# Shaping a minibinder against a Flavobacteriales UPF0102 protein

A loop tyrosine near the C-terminus of the target offers a broad aromatic face, and the starting binder lays its third helix against it. The target is UPF0102 protein HMPREF9071_1484, from Flavobacteriales, and the binder is a helical minibinder of 69 residues.

Target sequence: MAEHNDFGKESEEEAVLYLENLGYEILVRNFYWQSAEIDIIAKYNNILIIVEVKSRRSAYYGEPYSFVNPQKMKLLAKATNHYININNLDMEVRFDIISIIKNNTEHHLEHIEDAFYPF

Starting design: DERERELKEKFARFYERAEELYAAKDLEAFRRLFEEESYQFIDVKLRDPEDREKYNELLRIFKRILREQ

All structures and binding effects here are predicted from computer-built interfaces, and none is measured.

That tyrosine is target Y117, met by binder F62, K63 and L66. On the same helix, L59 and K63 engage target D114, and Y55 hydrogen-bonds to the backbone of target A115. Binder helix 2 contributes Y39, I42, D43, K45 and L46.

Each mutant is made from, and compared with, the working design, meaning the best so far. Changes always refer to the binder, and an outcome belongs to all the changes made together.

## 1. Y39H and K45F

Our calculations indicate that Y39H with K45F disfavors complex formation. Histidine keeps the tyrosine's contacts with target N69 and P70, and its backbone hydrogen-bonds to target S66. Phenylalanine, however, loses the lysine's packing against target I112 and its hydrogen bond to the D114 backbone. That loss is a plausible cause, since a phenyl ring has no donor group. The starting design stays.

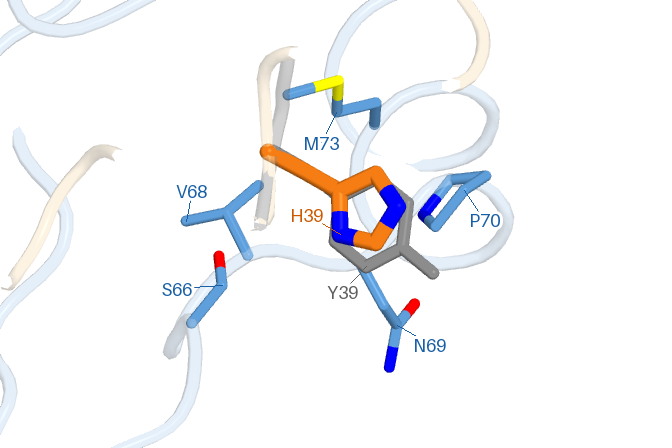
Y39H beside target S66, N69 and P70, with the old side chain gray, the new one orange and target residues blue. In every panel, a dashed line is a polar contact in that particular model; a bond that most other predictions lack is treated as absent in the text.

## 2. E36F and Y55E

Should E36F and Y55E be adopted, the target is expected to be held more weakly. Binder position 36, on helix 2, makes no lasting contact as either residue. At 55, the hydrogen bond to the backbone of target A115 disappears, probably because glutamate is shorter than tyrosine and lacks its donor hydroxyl. Neither change is kept.

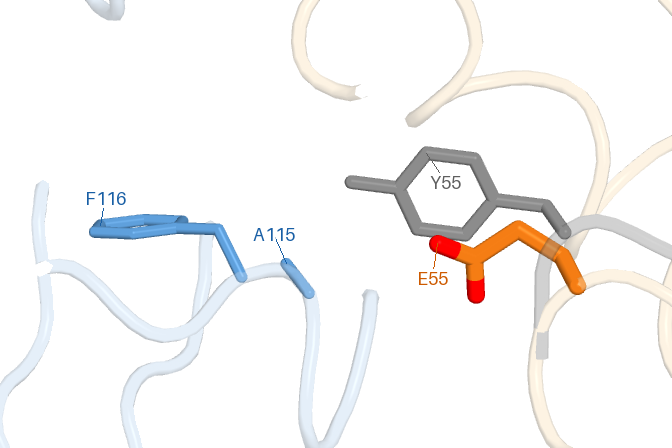
Y55E beside target A115 and F116.

## 3. Y39N and L66I

As a result of Y39N and L66I, much predicted affinity is lost. Asparagine replaces the ring lying against target N69 and P70, and isoleucine moves the branch point of a side chain touching target Y117. The mutant cannot be placed reliably on the target, so no new contacts explain the loss. We discard it.

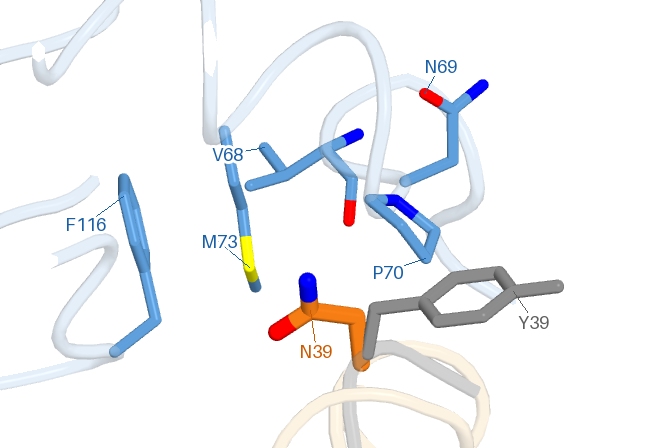
Y39N laid onto the earlier design's pose, near target N69, P70 and M73.

## 4. D43W and L59W

With D43W and L59W, the modelled hold on the target loosens sharply. In the working design, binder D43 rests against target Y65, and binder L59 against target D114. Bulky indoles on both helices may leave too little room, but no trustworthy complex emerges to confirm this. Both changes are dropped.

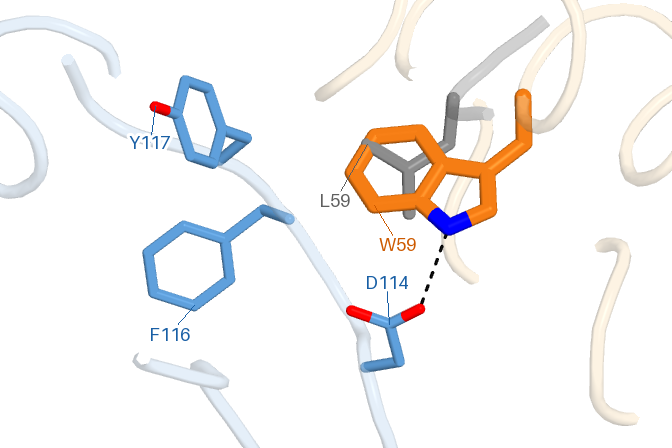
L59W beside target D114, F116 and Y117.

## 5. I42Y and K45S

Relative to the working design, I42Y with K45S is predicted to strongly disfavor complex formation. Binder I42 sits against hydrophobic target I97 and F116, where a longer side chain with a polar tip may fit badly. Serine is probably too short to reach target I112 and D114 as lysine does. The mutant's binding position remains uncertain, and we set it aside.

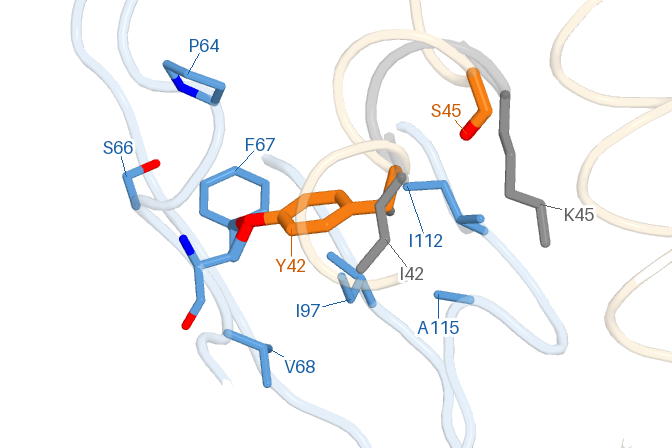
I42Y and K45S among target F67, I97, I112 and A115.

## 6. E35A and K63L

In the E35A and K63L mutant, interaction with the target is computed to be heavily disfavored. Binder E35 has no stable partner on the target, whereas K63 forms a salt bridge with target D114 and lies along Y117. Leucine offers hydrocarbon but no charge. Losing the bridge is a reasonable explanation, although there is no dependable complex to inspect. The working design stands.

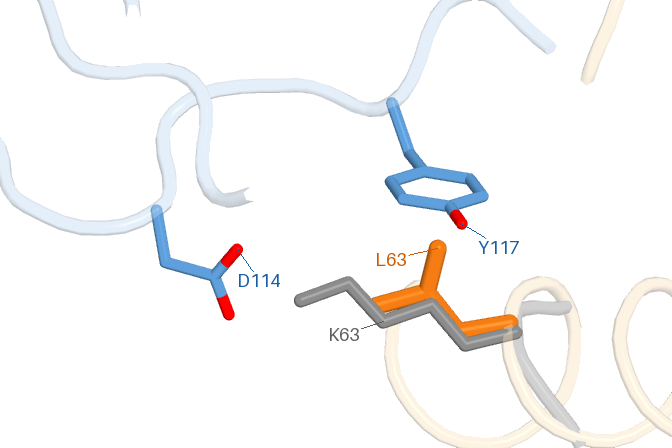
K63L laid onto the earlier design's pose, near target D114 and Y117.

## 7. L59P and L66H

Our calculations indicate that L59P with L66H greatly disfavors complex formation. These helix 3 leucines touch target D114 and Y117, respectively. Proline lacks the backbone NH that a helix relies on and may distort it, while histidine makes a hydrophobic contact more polar. No convincing bound arrangement is found, and neither change is retained.

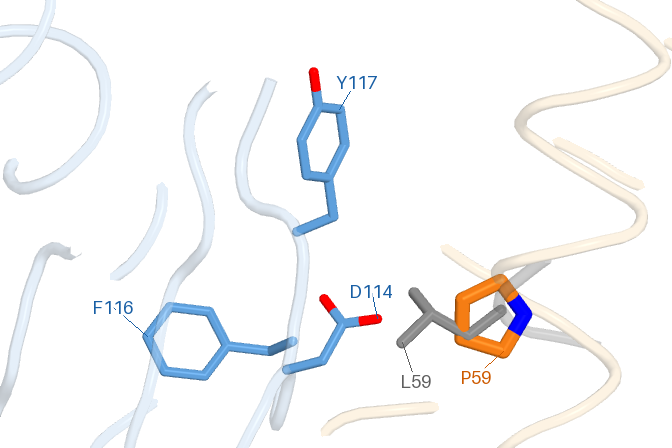
L59P laid onto the earlier design's pose, near target D114, F116 and Y117.

## 8. Y39K and D43W

Should Y39K and D43W be adopted, the predicted hold will be far weaker. A flexible cation replaces the ring against target N69 and P70, and one turn along, an indole replaces the small acid against target Y65. Crowding of this target loop is possible, but the mutant's placement is too uncertain to tell. We stay with the starting design.

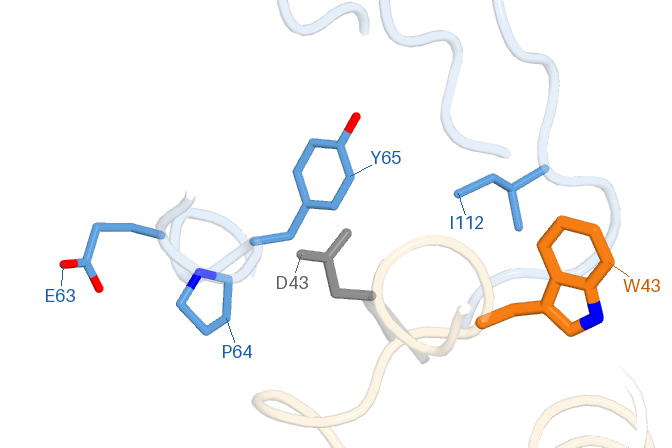
D43W laid onto the earlier design's pose, near target E63, P64 and Y65.

## 9. S38Q and Y39A

As a result of S38Q and Y39A, predicted affinity is gained. Where serine has no lasting contact, glutamine reaches target M73 and hydrogen-bonds to the backbone of Y117. Alanine trades the tyrosine's contacts with target N69 and P70 for Y65 and V68.

Their neighbors adjust too. Binder Q40 now meets target Y65, binder I42 adds target F67, and binder D43 leaves target Y65 to bond with the G62 backbone. More reach at 38 and less bulk at 39 may let helix 2 seat better. This mutant becomes the working design.

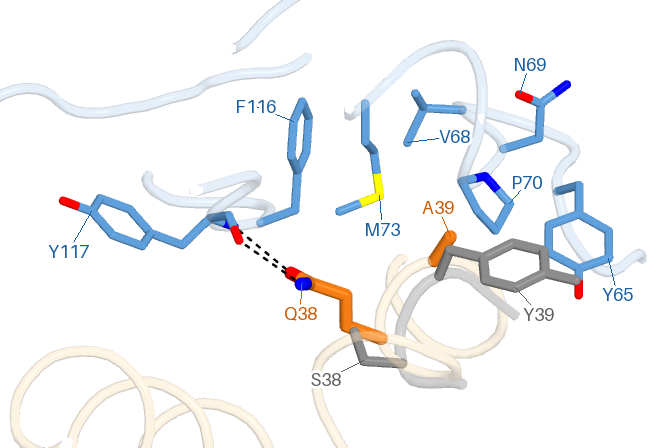
Y39A and S38Q among target Y65, V68, M73 and Y117.

## 10. E36M and Q38V

With E36M and Q38V, the computed hold on the target loosens greatly. Binder E36 has shown no steady contact, so suspicion falls on position 38. Valine is short, favors helices less than glutamine, and has no amide to offer the backbone of target Y117. Without a reliable complex, this remains an inference. The pair is dropped.

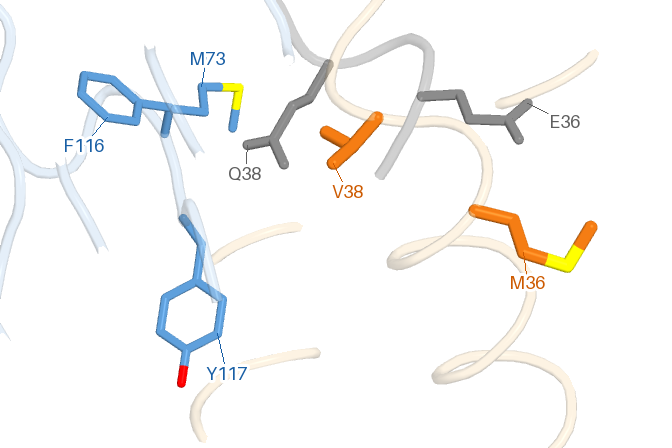
Q38V and E36M with target M73, F116 and Y117.

## 11. R3A and L66K

Relative to the working design, R3A with L66K seems to leave predicted complex formation about the same. On helix 1, alanine gives up the arginine's salt bridge with target E63 and only grazes G62, and binder D43 loses its bond to that glycine. Lysine keeps the leucine's contact with target Y117 and adds a hydrogen bond to the F119 backbone. Gains and losses may cancel, and we keep neither change.

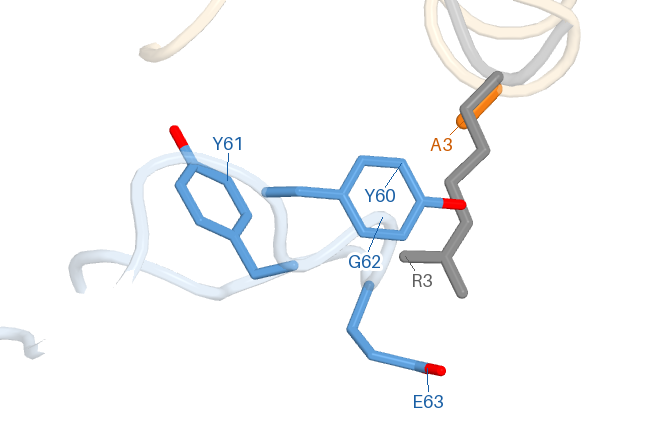
R3A beside target Y60, G62 and E63.

## 12. L7M and A39S

In the L7M and A39S mutant, interaction with the target is expected to be essentially unaffected. Methionine loses the leucine's faint contact with target G62. Serine meets target M73 in place of Y65 and V68, while binder Q40 and D43 let go of target Y65 and G62, respectively. Position 39 apparently tolerates another small residue, but the working design is unchanged.

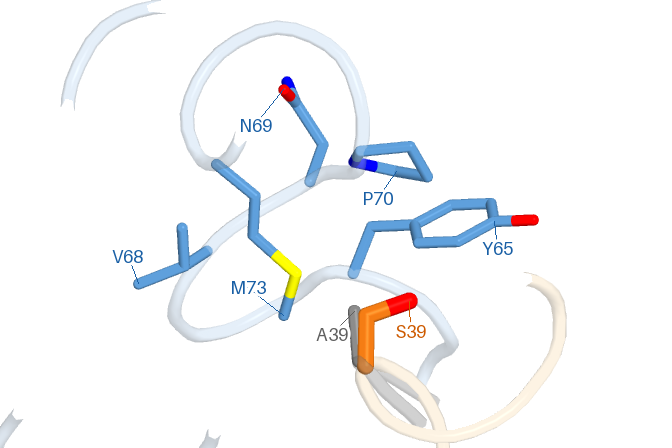
A39S among target Y65, V68 and M73.

## 13. L46T and R47W

Our calculations indicate that L46T with R47W is roughly neutral toward complex formation. Threonine preserves the leucine's contacts with target E110 and I112, but tryptophan loses the arginine's contact with target Y61. Binder A39 gains target P70, binder D43 switches its hydrogen bond from target G62 to S66, and binder R3 loses its salt bridge. These exchanges may balance out, and the pair is not carried forward.

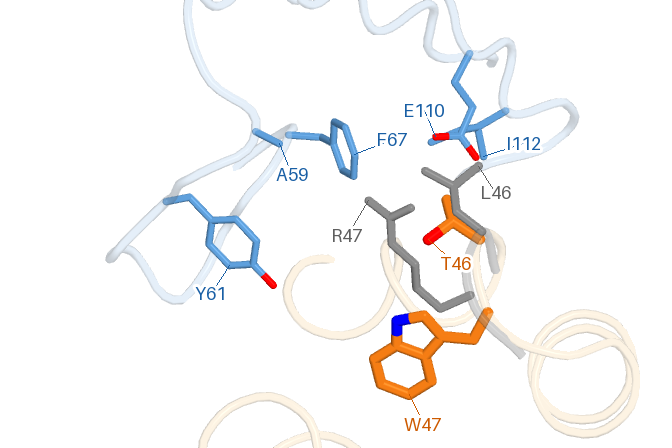
L46T and R47W near target Y61, E110 and I112.

## 14. Q38R and Q40N

Should Q38R and Q40N be adopted, the target is predicted to be held much more weakly. Arginine keeps the glutamine's partners, adds packing against target P118, and bonds to the P118 and F119 backbones. Yet the shorter asparagine loses target Y65, binder I42 leaves target I112 and A115, and binder D43 releases target G62. Extra hydrogen bonds may not repay poorer packing along helix 2. Both glutamines stay.

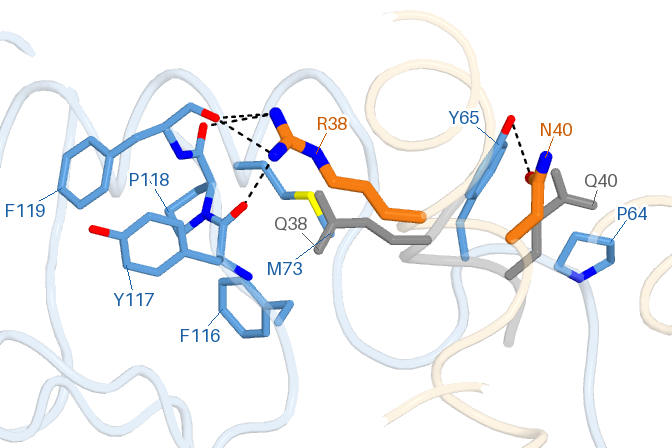
Q38R and Q40N with target Y65, M73, Y117, P118 and F119.

## 15. L7I and Q38S

As a result of L7I and Q38S, computed affinity falls steeply. Isoleucine loses only a marginal contact with target G62, while serine forfeits target M73 and the Y117 backbone bond. Binder R3, Q40 and I42 also lose target E63, Y65 and A115, respectively. This suggests that A39 is not enough without Q38, although L7I may share the blame. We reject the pair.

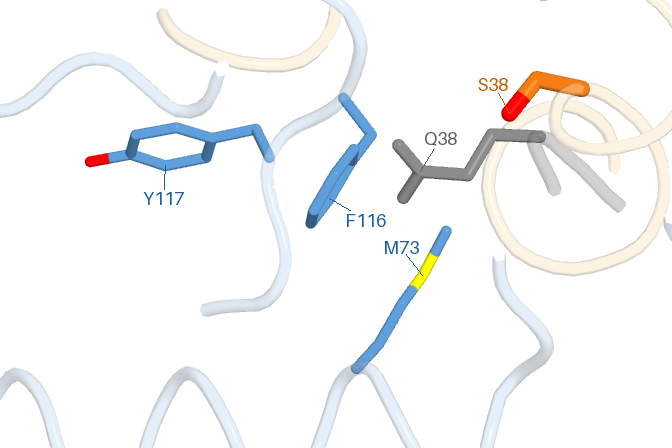
Q38S beside target M73, F116 and Y117.

## 16. L7F and Q38K

With L7F and Q38K, the predicted hold loosens drastically. Phenylalanine adds bulk near target G62, and lysine puts a charged amine where a neutral amide meets target M73 and Y117. No credible bound structure results. Taken with the arginine mutant, this hints that length alone does not satisfy position 38. The working design remains.

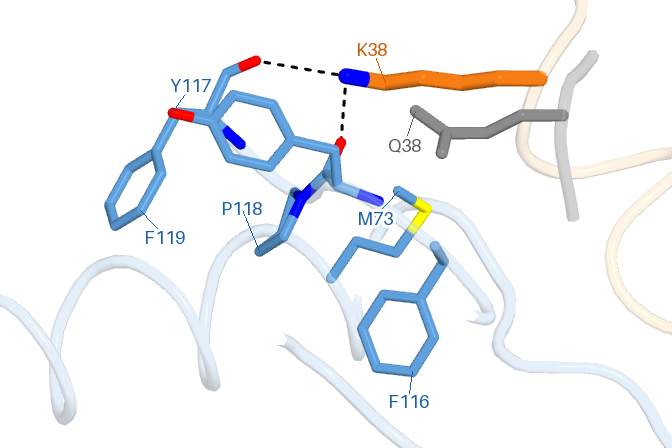
Q38K beside target M73, Y117, P118 and F119.

## 17. L7S and R47F

Relative to the working design, L7S with R47F is predicted to favor complex formation. Serine brushes target G62 as leucine does, and phenylalanine takes over the arginine's contact with target Y61. An aromatic ring may suit that tyrosine better than a flexible, charged chain, although tryptophan at 47 fails to keep the contact. With the partners unchanged, contacts alone do not explain the gain. Both changes enter the working design.

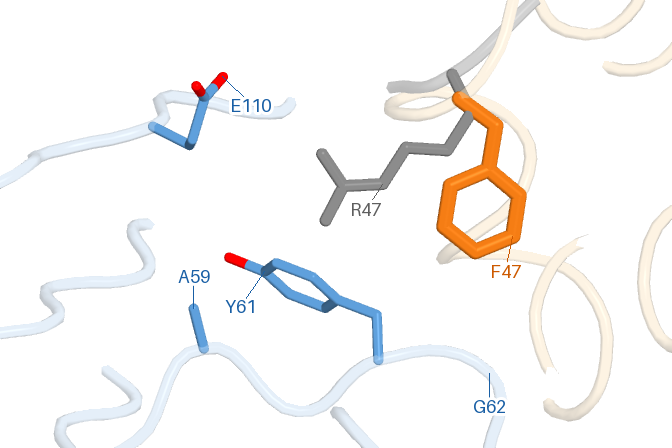
R47F beside target Y61, G62 and E110.

## 18. L46I and N56Q

In the L46I and N56Q mutant, the modelled interaction is disfavored. Binder L46 now lies against target Y61, F67, E110 and I112, of which isoleucine retains only F67 and I112. Glutamine bonds to the backbones of target E113 and D114, where asparagine merely skims D114. Meanwhile, binder D43 gains target Y65 and S66, but binder A39 and Q40 lose that tyrosine, and binder I42 loses target I112. The lost packing probably outweighs the new bonds, and we keep neither change.

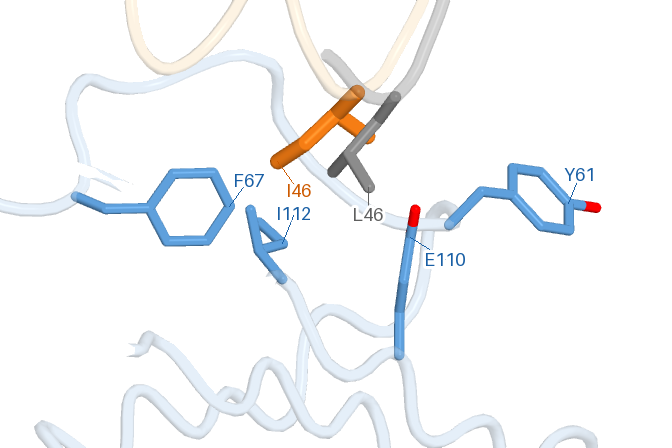
L46I among target Y61, F67, E110 and I112.

## 19. Y55F and N56Q

Our calculations indicate that Y55F with N56Q disfavors complex formation. Glutamine again bonds to the backbones of target E113 and D114. Phenylalanine, lacking the hydroxyl, loses the bond to target A115 and scarcely reaches it. Binder L59 gains target Y117, but binder R3 loses target E63, and binder I42 loses target F67 and I112. Together with the Y55E mutant, this suggests that the hydroxyl matters. The pair is not adopted.

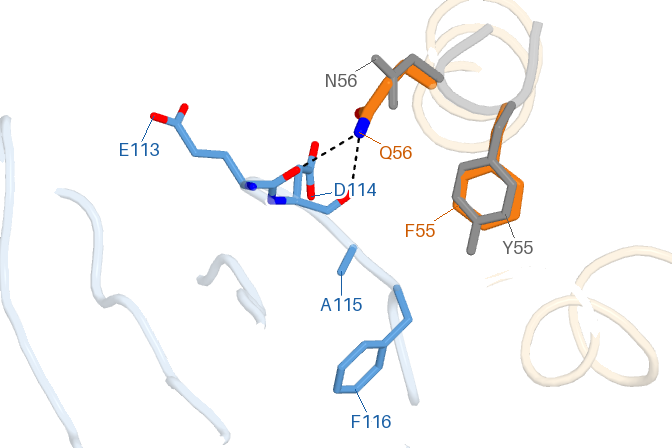
Y55F and N56Q beside target E113, D114 and A115.

## What the target wants

The best design overall is mutant 17, which carries L7S, S38Q, Y39A and R47F. It is predicted to bind far better than the start, and its interface is modelled with confidence.

Final design: DERERESKEKFARFYERAEELYAAKDLEAFRRLFEEEQAQFIDVKLFDPEDREKYNELLRIFKRILREQ

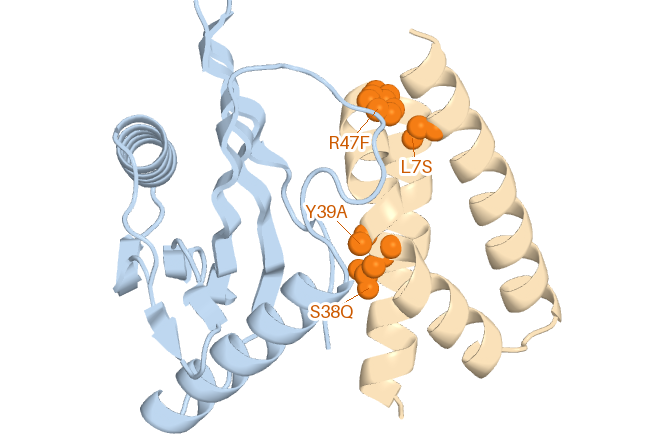
The whole final complex, with the target pale blue, the binder pale orange and the side chains that differ from the start as orange spheres.

The predictions favor a helix 2 with a hydrophobic center. Binder I42 meets target F67, I97, I112, A115 and F116, with L46 alongside and F47 against target Y61. They also favor glutamine at 38, reaching target M73 and the Y117 backbone, next to a small residue at 39. Binder Q40 covers target Y65, while binder D43 and K45 hydrogen-bond to the backbone of the target's loops.

On helix 3, the favored arrangement keeps a tyrosine hydroxyl at 55 for target A115, and leucine at 59 and lysine at 63 for target D114. Binder positions 62, 63 and 66 present hydrocarbon to target Y117. From helix 1, R3 reaches target Y60 and E63, though it appears replaceable when paired with L66K.

Because the changes come in pairs, advice on any one position is an inference. Within that limit, the predictions argue against replacing Q38, placing bulky aromatics at 42, 43 or 59, putting proline in helix 3, and removing the polar tips of K45, Y55 or K63. They also discourage adding hydrogen bonds at the cost of packing around binder I42.